Biochemist: A lone cysteine sits within the binding site of this target, a sulfurtransferase of the TusA family. The target sequence is: MSHADWEDVVDSPEELDDETAESLLEGAAAVQDMTGEVCPYPQIEAKKAIQRLESGDLLVQETDHVPSTENVPKSVEGEAEAQVWRSGDGLYRIFLRKA

The starting minibinder is: QRFPFDVEYLFRIMRPGEYREVYDDDGRYFFRVRLFRLGRHRYRMVVDVYDKEDDEYYEFEYFFNA

Structure prediction before any mutation:
Amino acid sequence: MSHADWEDVVDSPEELDDETAESLLEGAAAVQDMTGEVCPYPQIEAKKAIQRLESGDLLVQETDHVPSTENVPKSVEGEAEAQVWRSGDGLYRIFLRKA
Amino acid sequence: QRFPFDVEYLFRIMRPGEYREVYDDDGRYFFRVRLFRLGRHRYRMVVDVYDKEDDEYYEFEYFFNA
């Protein structure tokens, strides 16, 4: 992974407490495992899911690809609100709530 | 999982002004990639995606520093 090649890379997302994370995951309309995937595939999958979801629905994308934590939210800007949390060592969850 | 189309790799091998067309290994996606130089160290890559199975189009924009 090369952070030096990307302009707007999210540096160090905070961890979400386990209880809140479990509650959000239980309420999610979709959960996508994008570990091992690189751009643009996580962005494509997020766009497809957000287009099919209803207003207020939560999509959670799991990733080990740091640039995705910036690029996936950017790709659905205006269609969903995003929060990024660290979920483990080198692991992140991108929470996307359909507007 | 599949033979990767990878925007980071393309940035490393493409020259500014270059245009490439790539299918992924499954043949599901057709990619059109354009790389633009914006400044001495700043670049913009535009990736157009055609999903042949769903007949849908996407466009993504990436910014790189080098």

How do they meet?

Structural biologist: Every structure and every verdict on binding here comes from computation, with nothing measured. The cysteine, target C39, lies in a loop with P40, just before a helix carrying Y41, Q43, I44, K47 and K48. The binder's sheet covers this patch, while its first helix and fourth strand reach the target's N-terminal segment around W6.

Biochemist: What happens with F31L, in the binder's second strand?

Structural biologist: Predicted affinity falls, so the starting design remains our baseline. F31 rests against target P40 and Y41, whereas leucine only grazes P40, and binder Y29 also loses Y41. The ring probably fills space that leucine cannot.

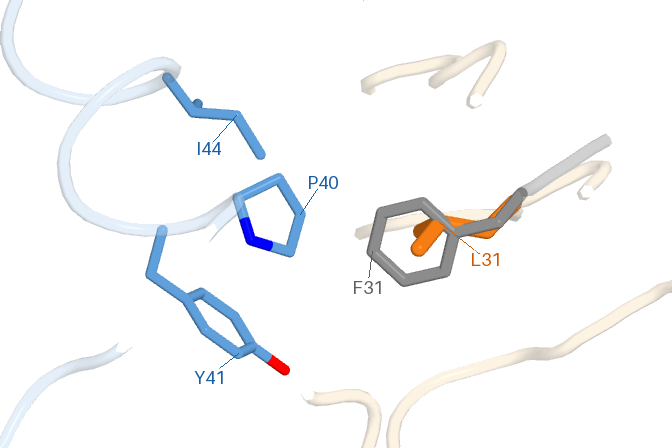
F31L beside target P40, Y41 and I44, with the old side chain gray, the new one orange and target residues blue. The close-ups each come from a single predicted structure, whose polar contacts are dashed; the discussion ignores those that don't recur across predictions.

Biochemist: And F60L, in the fourth strand?

Structural biologist: That candidate comes out far behind in the prediction. F60 nestles among target P40, Q43, I44, K47 and S75. With leucine, no reliable placement of the binder emerges, suggesting that a smaller hydrophobic group is insufficient here.

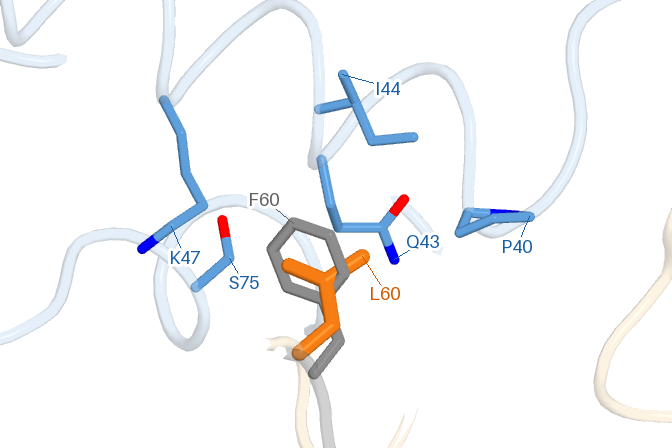
F60L with target P40, Q43, I44, K47 and S75.

Biochemist: What about D24I in the first strand with Y29W in the second?

Structural biologist: Predicted binding is essentially unchanged, and neither swap is kept. Position 24 loses a faint touch on target Y41. Tryptophan preserves the tyrosine's packing against target Y41 and I44 but drops its hydrogen bond to K48. The binder also shifts, trading contacts along its N-terminal loop, so gains and losses may cancel.

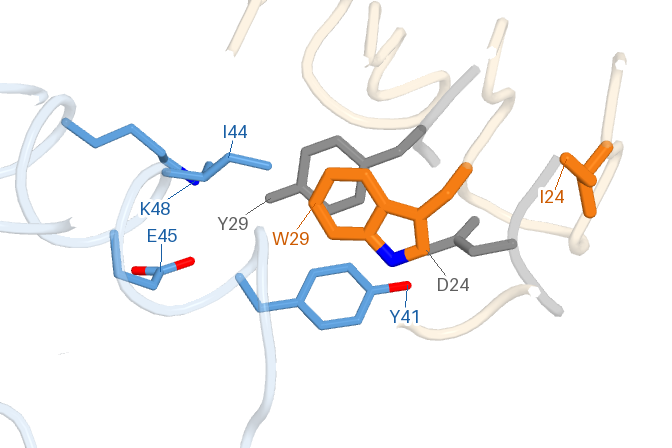
Y29W and D24I with target Y41, I44, E45 and K48.

Biochemist: How does V7P in the first helix fare with the loop swap D54E?

Structural biologist: The pair reduces predicted binding. Proline still touches target C39 but loses valine's contact with W6 and its backbone hydrogen bond to C39, consistent with proline lacking an amide hydrogen. The D54 salt bridge to target K48 dwindles to a marginal contact. Either swap could be responsible.

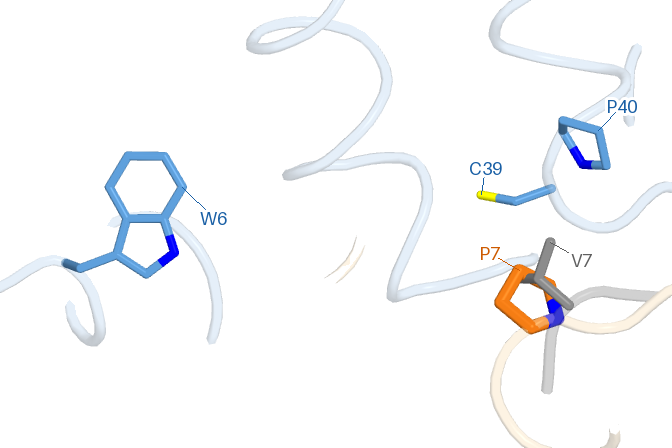
V7P beside target W6, C39 and P40.

Biochemist: Suppose the fourth strand takes Y58M and F64L?

Structural biologist: This candidate draws about level in the prediction, so the baseline stands. Methionine keeps the tyrosine's contacts with target K47 and K48 and adds I44, while L64 keeps target W6 but loses D5. Together, these nonaromatic side chains seem to supply adequate packing.

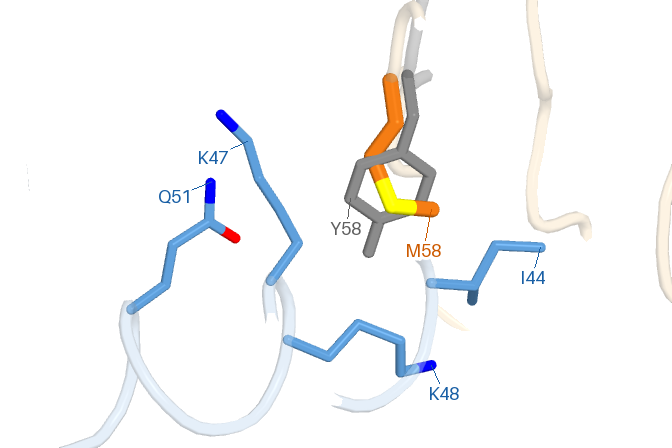
Y58M with target I44, K47, K48 and Q51.

Biochemist: What comes of Y29W with F60K?

Structural biologist: Predicted affinity falls steeply. No dependable arrangement remains from which to read new contacts. Y29W is tolerated in its earlier pairing, so suspicion rests on F60K, which would put a positive charge where a ring lies against target I44 and K47.

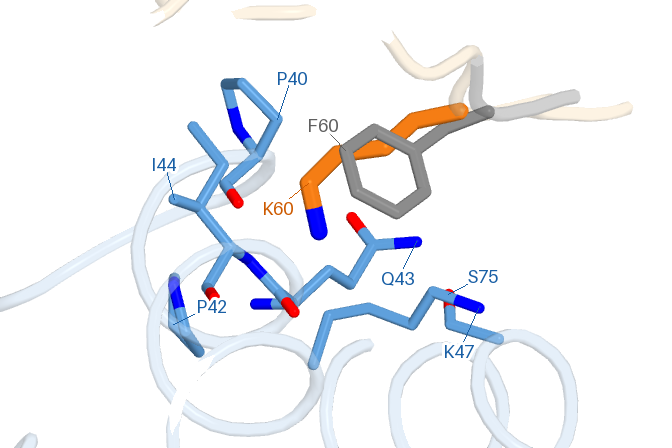
F60K laid onto the earlier design's pose, with target P40, Q43, I44, K47 and S75.

Biochemist: And D54R alone?

Structural biologist: Predicted binding is greatly reduced. Aspartate pairs with target K48, whereas arginine brings its positive charge near both K48 and R52. The binder shifts, and its V7 loses packing against target C39. Charge repulsion is the likely cause.

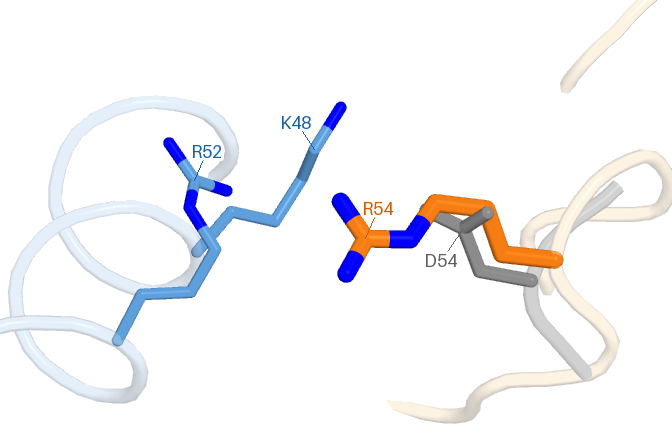
D54R beside target K48 and R52.

Biochemist: What does L10Y do in the first helix?

Structural biologist: It comes out ahead in the prediction and becomes the baseline. Neither leucine nor tyrosine touches the target consistently, so the contacts leave this gain unexplained.

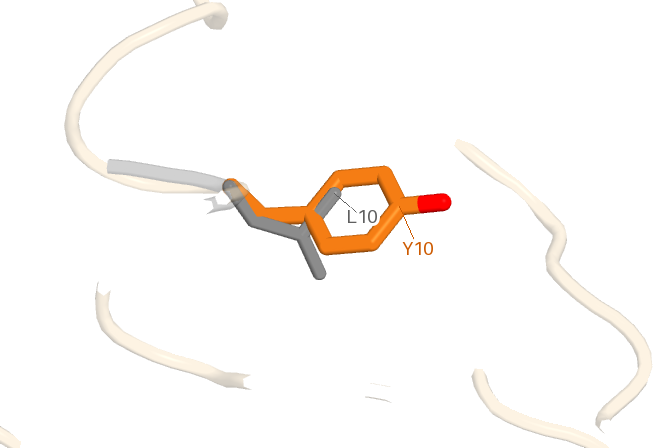
L10Y, with no target residue close enough to be drawn.

Biochemist: On that baseline, how does Y29I fare?

Structural biologist: Predicted affinity falls, and Y29 stays. Tyrosine lies against target Y41 and I44 and hydrogen bonds to K48, while isoleucine makes no lasting contact. Since tryptophan retains the packing, the reach of a large ring probably matters more than the hydrogen bond.

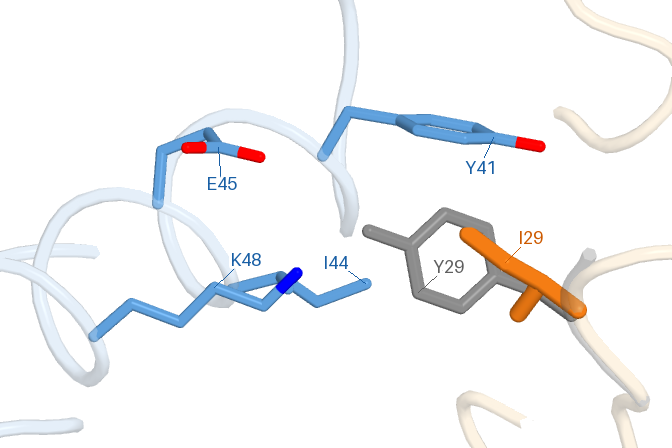
Y29I with target Y41, I44, E45 and K48.

Biochemist: What about V7P with F11L, both in the first helix?

Structural biologist: Predicted binding is improved, and both swaps join the baseline. Proline gives up valine's hold on target C39 and sits against A4 and W6. Position 11 exchanges packing against target D5 for a light touch on A4. Nearby, binder F3 takes over from F5 in contacting target P40 and making a backbone hydrogen bond to Y41. Neither swap earns sole credit, and V7P's earlier setback alongside D54E suggests that context matters.

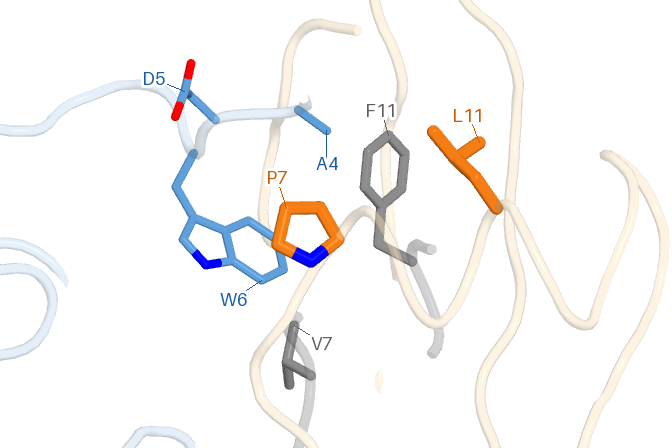
V7P and F11L with target A4, D5 and W6, the old binder laid onto the new pose.

Biochemist: And G17D, in a loop?

Structural biologist: Predicted affinity rises, so this swap is carried forward too. Neither residue has a persistent target contact. Elsewhere, binder P7 gains packing against target D5, binder D26 hydrogen bonds to target Y41, and binder E61 forms a salt bridge with target K74. The effect looks indirect, perhaps because replacing glycine restricts the loop.

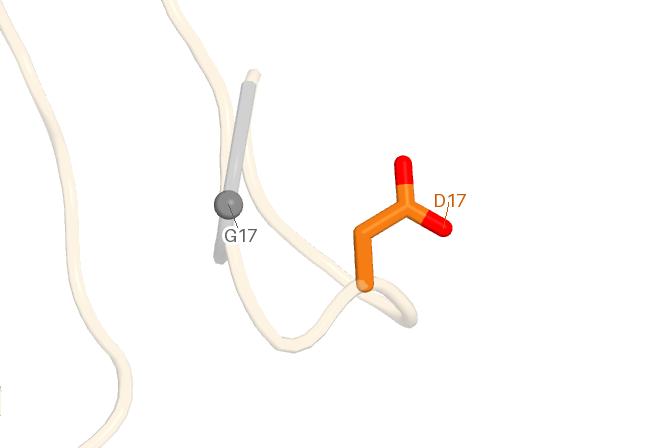
G17D, the old binder laid onto the new pose, with no target residue near enough to draw.

Biochemist: What happens with F3I, in the binder's N-terminal loop?

Structural biologist: The prediction puts it far behind the baseline. Isoleucine keeps the backbone hydrogen bond to target Y41 but loses the ring's packing against P40 and Y41. Aromatic faces stack well on proline and tyrosine, which may be what is missing.

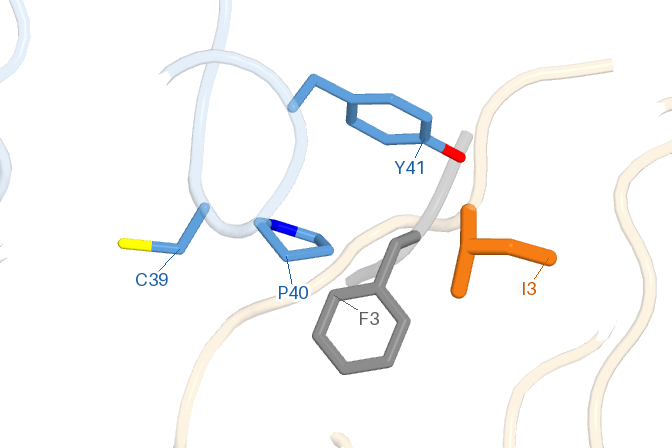
F3I beside target C39, P40 and Y41.

Biochemist: And F5L, in the same loop?

Structural biologist: Predicted affinity falls sharply. In this baseline, F5 sits among target W6, V38, C39, H65 and P67. Leucine keeps W6 and C39, adding P40 and a backbone hydrogen bond to C39, but leaves the other three. Binder F3 also loses its packing, so the disturbance appears to spread along the loop.

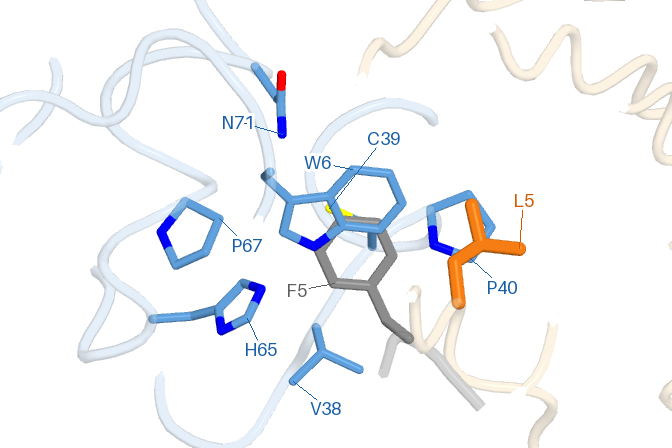
F5L with target W6, V38, C39, P40, H65 and P67.

Biochemist: How does F5N compare with the baseline?

Structural biologist: Predicted binding is reduced, though less severely than with leucine. Asparagine touches target W6 and V38 and hydrogen bonds to W6 and the C39 backbone, but misses H65 and P67. Those bonds may partly compensate for the ring, so hydrophobicity alone does not explain this position.

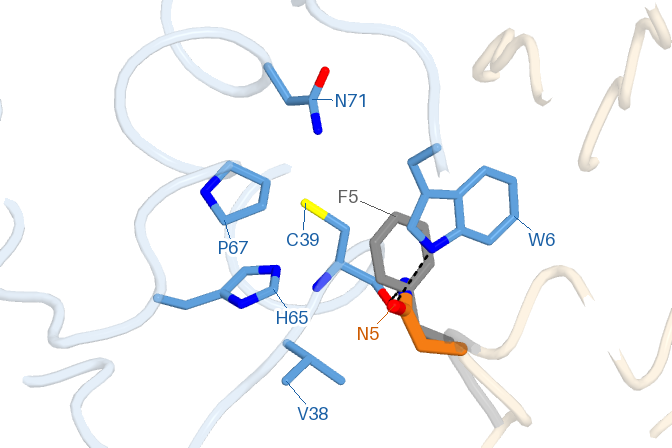
F5N with target W6, V38, C39, H65 and P67.

Biochemist: What does D54E do by itself?

Structural biologist: Predicted affinity holds about steady, and D54 stays. Glutamate only brushes target K48, so the aspartate's salt bridge seems dispensable. That favors repulsion as the explanation for D54R. It also points toward V7P in the earlier pairing with D54E, although the baseline differs.

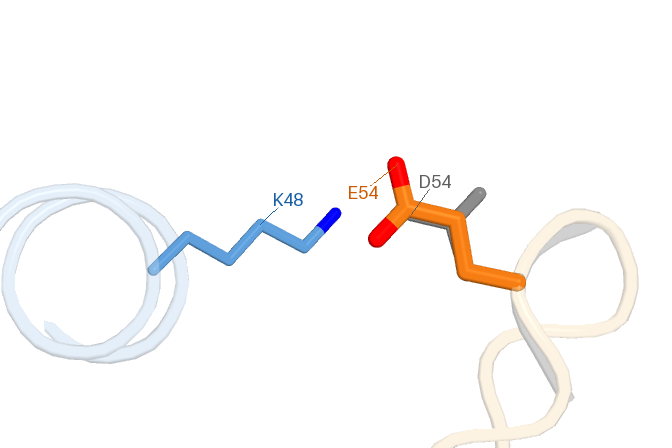
D54E beside target K48.

Biochemist: Suppose F5E comes with E8R, in the first helix?

Structural biologist: There is a large fall in predicted affinity. Of the ring's target partners, E5 retains only V38. Binder E8 packs and hydrogen bonds with target H3 and A4, whereas arginine touches M1 instead. The other F5 swaps make ring loss a plausible contributor, but E8R's share is unknown.

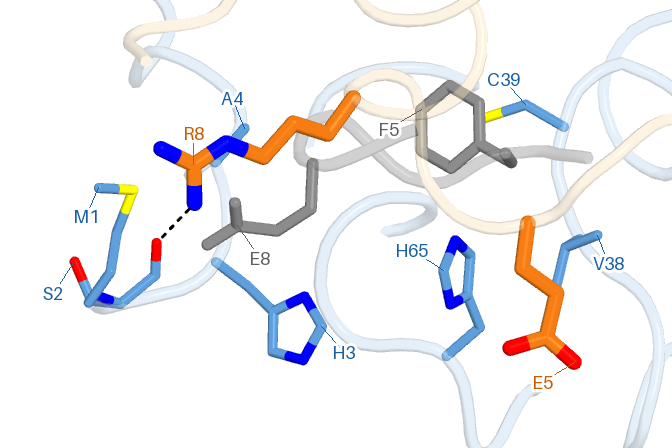
F5E and E8R with target M1, H3, A4, V38, C39 and H65.

Biochemist: What about F60S?

Structural biologist: It lands far behind in the prediction. Serine scarcely reaches target P40 and Q43, and the ring's contacts with I44, K47 and S75 vanish. Taken with the leucine and lysine candidates, this suggests a pocket that needs aromatic bulk.

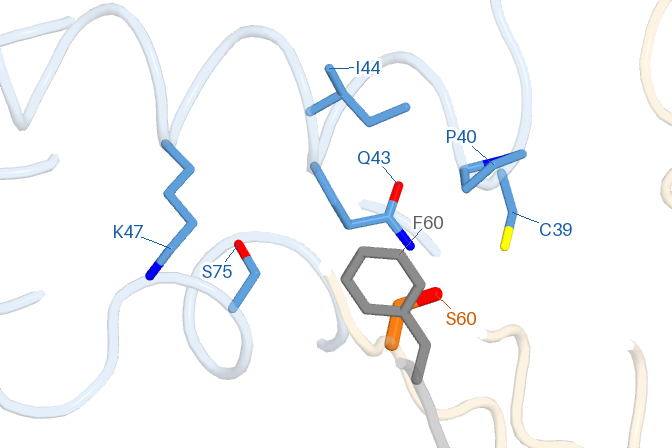
F60S with target P40, Q43, I44, K47 and S75.

Biochemist: How do R28Q in a loop and Y62Q in the fourth strand fare together?

Structural biologist: Predicted binding is much reduced. R28Q removes a positive charge near target K48, which ought to be harmless. Q62 keeps the tyrosine's hydrogen bond to target Q43 and contact with N71, but loses W6 and C39. The binder shifts, and its F5 loses much of its packing. Y62Q is the likelier cause, though it is not isolated.

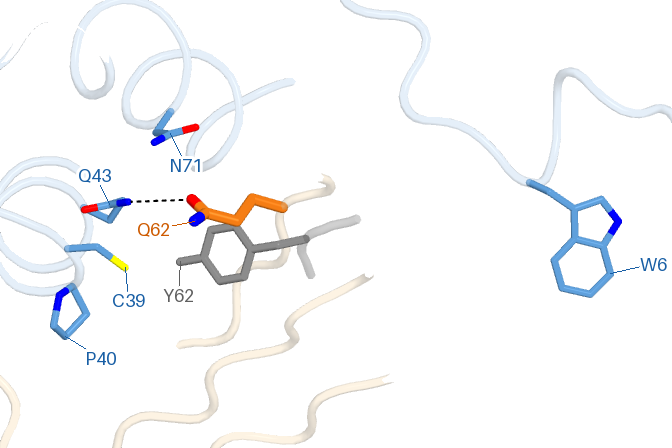
Y62Q with target W6, C39, P40, Q43 and N71.

Biochemist: And Y58R?

Structural biologist: This candidate comes out far behind in the prediction. Y58 lies along target I44, K47 and K48, and with arginine the binder has no trustworthy placement. Methionine is tolerated here alongside F64L, so a positive charge beside the lysines is a likelier problem than ring loss.

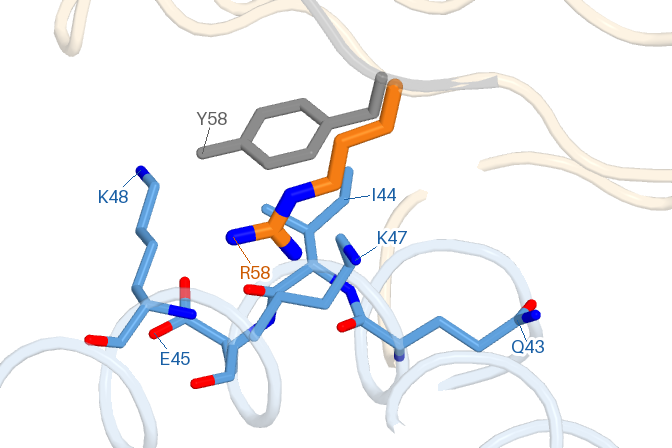
Y58R laid onto the earlier design's pose, with target I44, K47 and K48.

Biochemist: Which design is best overall?

Structural biologist: The one carrying V7P, L10Y, F11L and G17D, which is far ahead of the start in the prediction and has a confidently modelled interface. Its sequence is: QRFPFDPEYYLRIMRPDEYREVYDDDGRYFFRVRLFRLGRHRYRMVVDVYDKEDDEYYEFEYFFNA

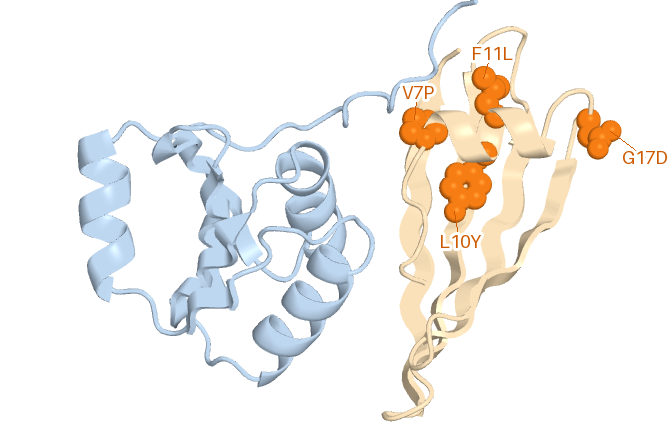
The final complex, with the target pale blue, the binder pale orange and side chains that differ from the start as orange spheres.

Biochemist: So what does this target want from a binder?

Structural biologist: The predictions favor aromatic rings around the target's cysteine loop and adjoining helix. Binder F60 fills the space by target P40, Q43 and I44, and binder F5 the space by target W6, H65 and P67. Binder F3 and F31 cover target P40 and Y41, while a large ring at binder position 29 reaches Y41 and I44. Binder Y62 probably belongs in this group, on evidence from a paired swap.

Near target K47 and K48, the predictions favor an acidic residue at binder position 54 and an uncharged side chain that packs well at 58. They also favor binder Y10, D17 and, in this setting, P7 together with L11, whose benefits may be largely indirect. The changes to avoid are shrinking the central rings and adding positive charge beside those target lysines.